Mutations in a minibinder against RNA polymerase sigma24 factor

A phenylalanine near the C-terminus of the target, RNA polymerase sigma24 factor, stood out in the binding site because both helices of the 67-residue starting minibinder rested against it. All structures were computed, and every outcome came from a prediction of the interface rather than a measurement.

Target sequence: MEQLAKRAISGDEQAILSLLEHYEETLYRTAYAYLRNEQDALDAMQELAYRAFKKIHQVKEPAYINTWLVRVLINICLDIKKKRVEYVPDYAEPSYEQKTDFEILDMISGLSEQEQQVIFLKYVEQRTNKEIASVQNIPEGTVKSRVHHALKKLKLLFGQGGTD

Starting binder: MKLTKKERAERFLSSLLDFLSPSAEPLLDAVEEKGDDPDPEVQQDISALIDALFVAIRIYKEEVKDQ

That phenylalanine was Phe158. The binder's first helix also met target Thr26, Tyr64 and Thr67, while its second ran past target Arg71, Tyr123, Tyr34 and Leu105. Each trial was made on the best design so far, called the template, and compared with it.

1. Carrying A48T, the complex was predicted to be less stable than the template. Binder Ala48, in the second helix, had rested against target Arg71. Threonine also reached target Thr67 and Val70, but binder Leu20 and Leu49 lost contact with that Thr67, and binder Gln44 lost its hydrogen bond to target Arg71. The branched side chain may have crowded a tight spot, and alanine stayed.

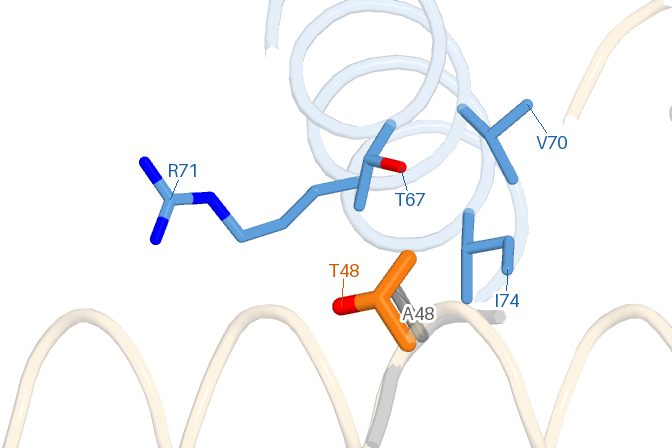
A48T beside target Thr67, Val70, Arg71 and Ile74, with the old side chain gray, the new one orange and target residues blue. Dashes in these pictures mark polar contacts in a single prediction; the description keeps to bonds found in a majority of the models.

2. When L17I was modeled, the complex was stabilized, and this design became the template. Like leucine, isoleucine at this first-helix position lay against target Leu157 and Phe158, so its partners alone did not explain the gain. Elsewhere, binder Ser23 added hydrogen bonds with target Ala63 and Thr67, suggesting that the different branching let the helix settle more favorably.

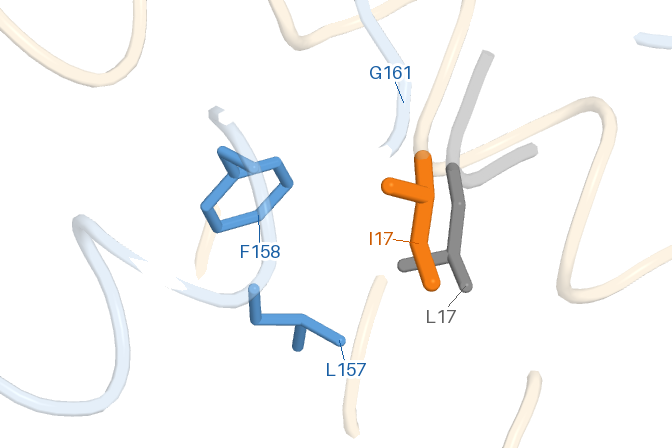
L17I with target Leu157, Phe158 and Gly161.

3. Scoring of Q44W placed its predicted binding far below the template's, and it was dropped. Binder Gln44, early in the second helix, had both touched and hydrogen-bonded to target Arg71. Tryptophan kept only the contact, and the hydrogen bond from binder Glu32 to target His148 also disappeared. A flexible amide probably suited the arginine better than a bulky ring.

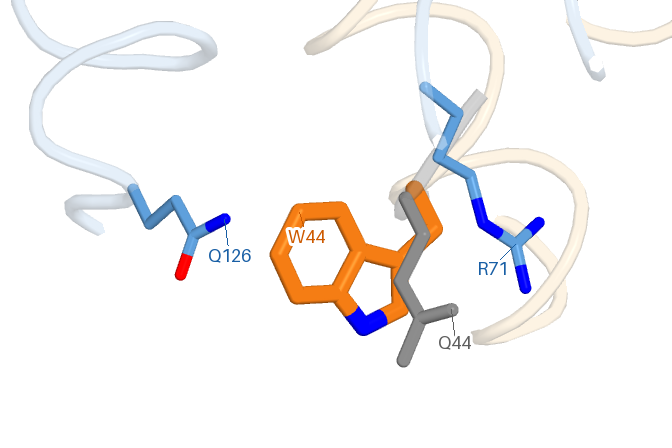
Q44W with target Arg71 and Gln126.

4. Carrying L53Q+I57N, the modeled complex appeared far less stable than the template. In the second helix, binder Leu53 had lain against target Leu157 and Phe158, which glutamine only grazed. Binder Ile57 had covered target Asp101, Ile104 and Leu105; asparagine retained only Ile104, adding a hydrogen bond to its backbone. Polar amides likely matched these largely hydrophobic surfaces poorly, though neither mutation was tested alone. Both were discarded.

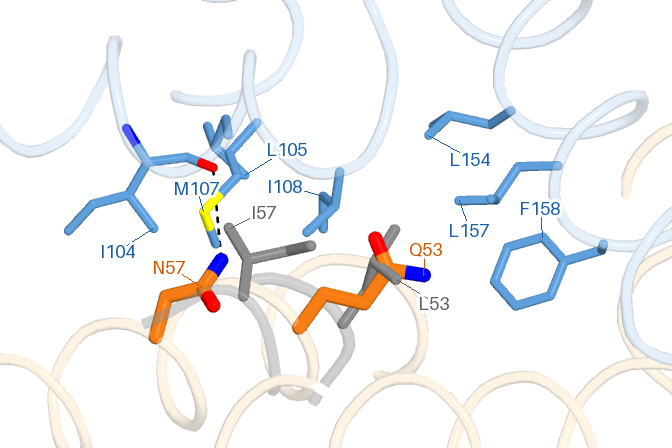
L53Q+I57N among target residues including Ile104, Leu105, Leu157 and Phe158.

5. When D18L+L53V was modeled, the complex was strongly destabilized, so the template stood. Binder Asp18, in the first helix, had touched target Gly161, which leucine scarcely reached. Valine at binder position 53 held target Phe158 but lost Leu157. Hydrophobicity without leucine's reach may have been insufficient there, although the mutation at position 18 could also have been responsible.

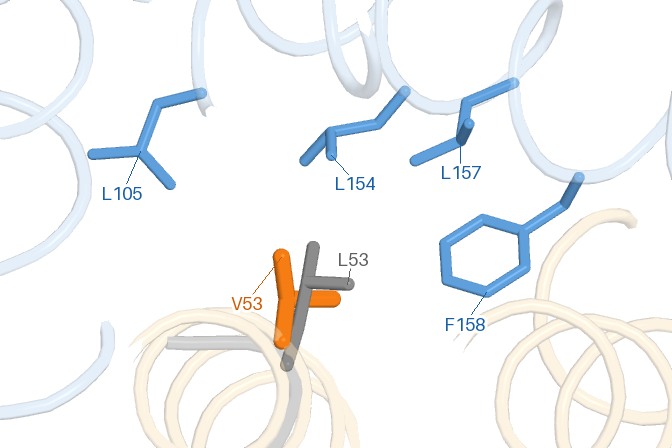
L53V with target Leu105, Leu154, Leu157 and Phe158.

6. Scoring of F12P put its predicted binding far below the template's. Binder Phe12 had spread across target Arg29, Thr30 and Ala33, whereas proline merely brushed the arginine. Proline also lacks the backbone amide hydrogen that helical bonding uses, so it may have disturbed the first helix as well as removing the ring's contacts. Phenylalanine was retained.

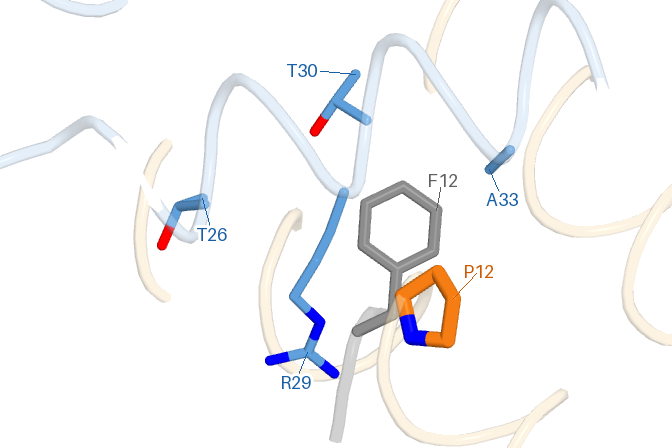
F12P with target Thr26, Arg29, Thr30 and Ala33.

7. Carrying F19M, the complex was predicted to be more stable than the template, and the mutation was kept alongside L17I. In the first helix, methionine met the same target residues as phenylalanine, namely Tyr23, Thr26, Leu27, Asn66, Leu69 and Val70, and preserved the backbone hydrogen bond to Asn66. Its flexible chain may have fitted this pocket more easily than a rigid ring, but the unchanged partners left the cause open.

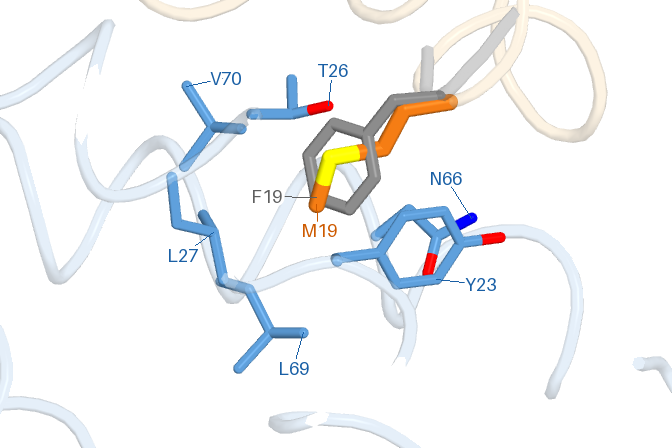
F19M among target Tyr23, Thr26, Leu27, Asn66, Leu69 and Val70.

8. When D51Q was modeled, the complex was greatly destabilized, and the mutation was set aside. Binder Asp51, midway along the second helix, had hydrogen-bonded to target Tyr34 and touched target Val124. Glutamine kept only the valine contact. The short carboxylate was probably well placed to accept a bond from the tyrosine hydroxyl, an arrangement the longer, neutral amide did not reproduce.

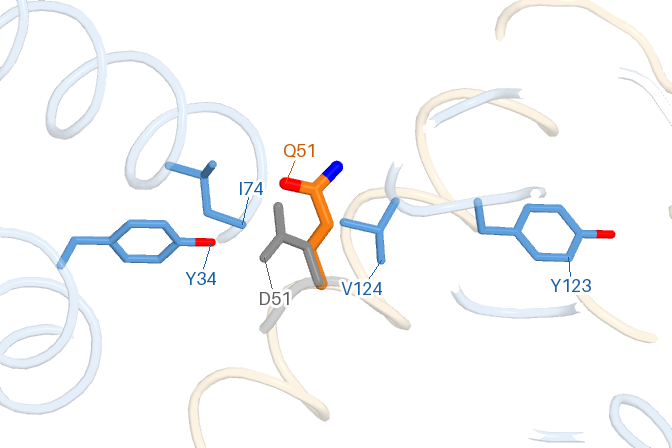
D51Q with target Tyr34, Ile74, Tyr123 and Val124.

9. Scoring of A52N left it far below the template in predicted binding. Binder Ala52, in the second helix, had only skimmed target Tyr34 and Val70. Asparagine pressed against that valine and bonded to the backbone of target Thr67, but binder Gln44 lost its hold on target Arg71, and binder Asp45 left target Thr67. Making room for the amide apparently cost more than its bond returned, and alanine remained.

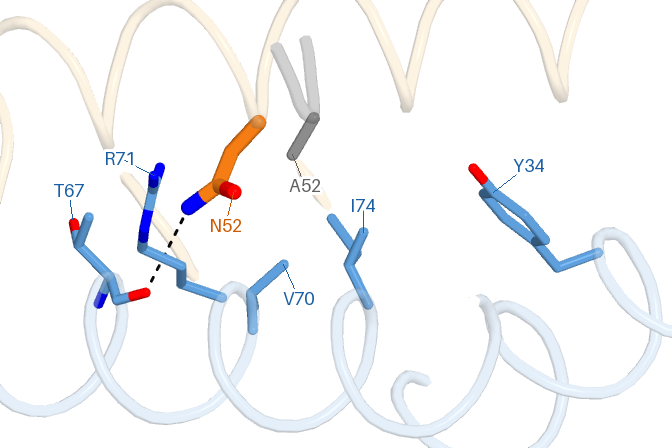
A52N with target Tyr34, Thr67, Val70, Arg71 and Ile74.

10. Carrying D45Q, the modeled complex appeared less stable than the template. Binder Asp45, in the second helix, had formed a salt bridge with target Arg71. Glutamine instead touched target Tyr64 and hydrogen-bonded to target Thr67 and the Trp68 backbone. The bond between binder Asp51 and target Tyr34 was also lost. The new interactions seemingly failed to cover these losses, and the mutation was not kept.

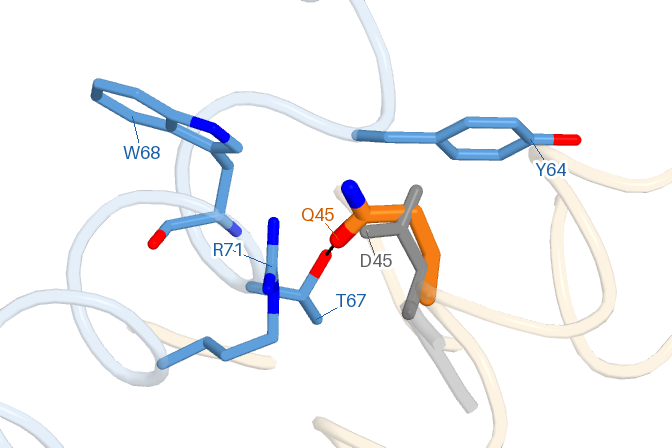
D45Q with target Tyr64, Thr67, Trp68 and Arg71.

11. When I50Y was modeled, the complex was sharply destabilized. Binder Ile50, in the second helix, had sat against target Tyr123 and Val124. Tyrosine reached instead to target Leu105, Ile119 and Phe120 and bonded to the Gln116 backbone. Meanwhile, binder Ser47 and Asp51 lost their hydrogen bonds to target Tyr123 and Tyr34, respectively. The large ring may have shifted this stretch of helix, and isoleucine stayed.

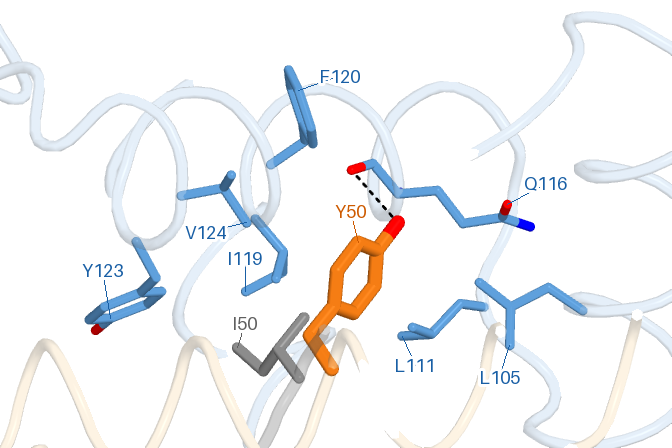
I50Y among target residues including Gln116, Ile119, Phe120, Tyr123 and Val124.

12. Scoring of S23N+F54Y placed the pair far below the template in predicted binding, and neither was adopted. In the first helix, asparagine lost the hydrogen bonds that binder Ser23 had made with target Ala63 and Thr67. In the second, tyrosine kept binder Phe54's contact with target Phe120 but exchanged target Leu105 and Ile119 for Gln98 and a bond to the Gln116 backbone. The lost bonds, a hydroxyl entering a hydrophobic patch, or both could have caused the drop.

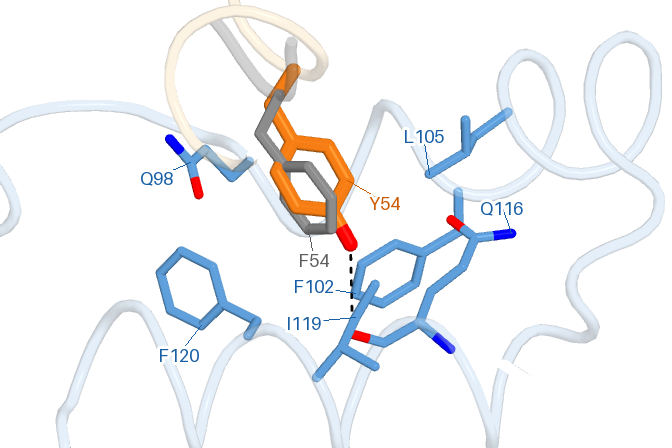
F54Y with target Gln98, Phe102, Leu105, Gln116, Ile119 and Phe120.

13. Carrying L28F, the complex was predicted to be about as stable as the template, which was left unchanged. Binder Leu28, late in the first helix, had touched target Leu154 and Lys155, and phenylalanine added target Leu151 and Phe158. However, binder Val31 lost target Leu151, so the larger ring may have redistributed packing without improving it.

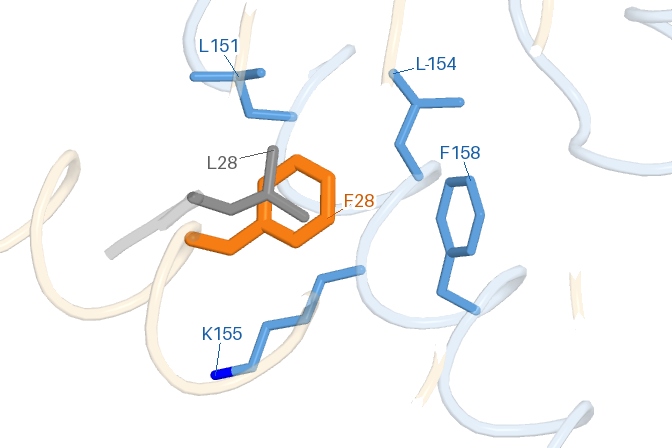
L28F with target Leu151, Leu154, Lys155 and Phe158.

14. When Q43R+D45N was modeled, the complex was stabilized, and both mutations entered the template. Binder Gln43, early in the second helix, had bonded to the backbone of target Tyr123 and touched target Gln126; arginine instead hydrogen-bonded to that glutamine through both backbone and side chain. Binder Asn45 gave up the salt bridge with target Arg71, touched target Tyr64, and bonded to target Thr67 and the Trp68 backbone. Glutamine had made similar bonds in trial 10 and fared worse, so these alone did not explain the gain. The shorter amide, the arginine or their combination may have been responsible.

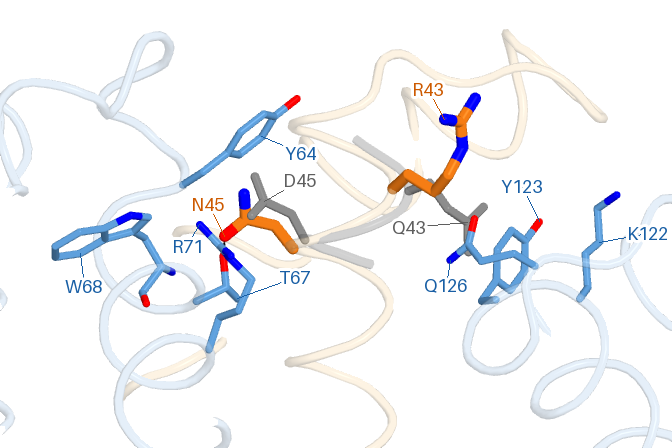
Q43R+D45N with target residues including Tyr64, Thr67, Trp68, Arg71, Tyr123 and Gln126.

15. Scoring of F12W put its predicted binding below the template's, and it was dropped. Tryptophan preserved binder Phe12's contacts with target Arg29, Thr30 and Ala33 and added a hydrogen bond to the threonine. Yet binder Asp51 lost target Tyr34 and Ile74, and binder Gln44 lost target Arg71. The larger ring may have nudged the second helix away from its partners.

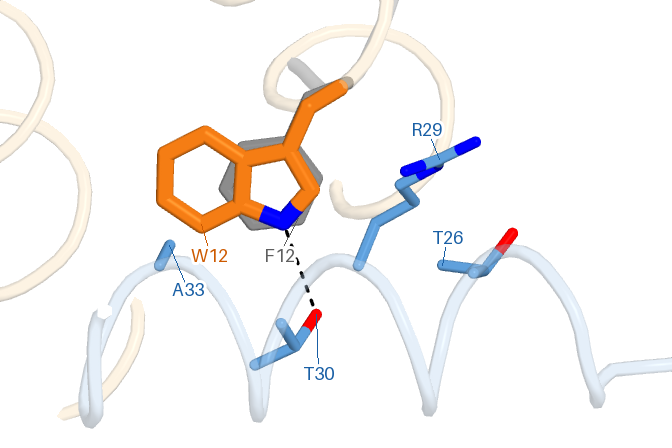
F12W with target Thr26, Arg29, Thr30 and Ala33.

16. Carrying R8E+F12W, the modeled complex appeared less stable than the template. Binder Arg8, in the first helix, had made no lasting target contact, while glutamate bonded through its backbone to target Arg29 without forming a salt bridge. Tryptophan behaved as before, with the same losses at binder Gln44 and Asp51. The charge reversal apparently did not offset the larger ring, and neither mutation was kept.

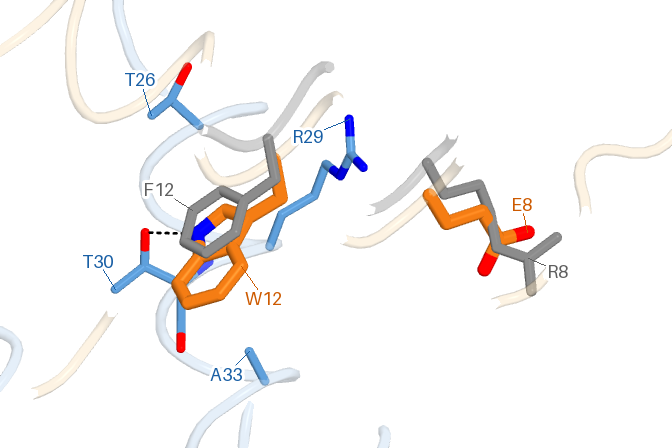
R8E+F12W with target Thr26, Arg29, Thr30 and Ala33.

The best design overall came from trial 14 and carried L17I+F19M+Q43R+D45N. It was predicted to bind far better than the starting binder, and its interface was modeled with confidence.

Final binder: MKLTKKERAERFLSSLIDMLSPSAEPLLDAVEEKGDDPDPEVRQNISALIDALFVAIRIYKEEVKDQ

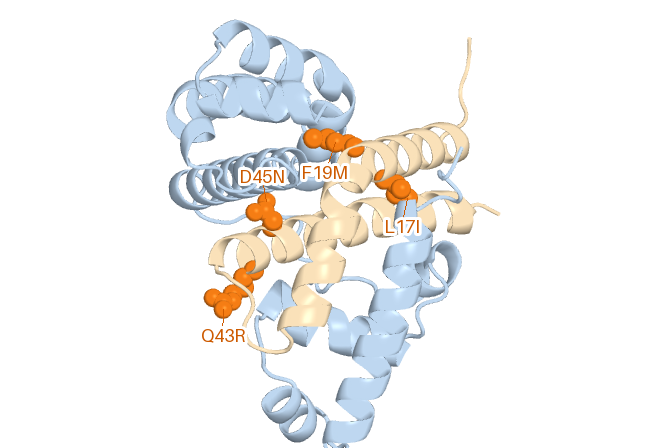
The whole final complex, with the target pale blue, the binder pale orange and side chains that differ from the start as orange spheres.

Against this target, the predictions favored hydrophobic side chains of closely matched size. On the binder's first helix, these were phenylalanine at 12 against target Arg29, Thr30 and Ala33, isoleucine at 17 against target Leu157 and Phe158, and methionine at 19 in the pocket around target Leu27 and Leu69. On the second helix, they favored isoleucine at 50 and small alanines at 48 and 52. Binder Leu53, Phe54 and Ile57 covered the hydrophobic surfaces around target Phe158, Phe120 and Leu105, though the support for keeping them, like that for binder Ser23, came only from paired mutations.

Among polar positions, the predictions favored binder Gln44 beside target Arg71, binder Arg43 and Asn45 together facing target Gln126 and Thr67, and binder Asp51 bonded to target Tyr34. Every trial that lost this last bond was predicted to bind less well. The predictions went against proline at binder position 12, polar replacements at 53 and 57 together, and added bulk at 12, 44, 48, 50 or 52, even where the larger side chain made a new hydrogen bond.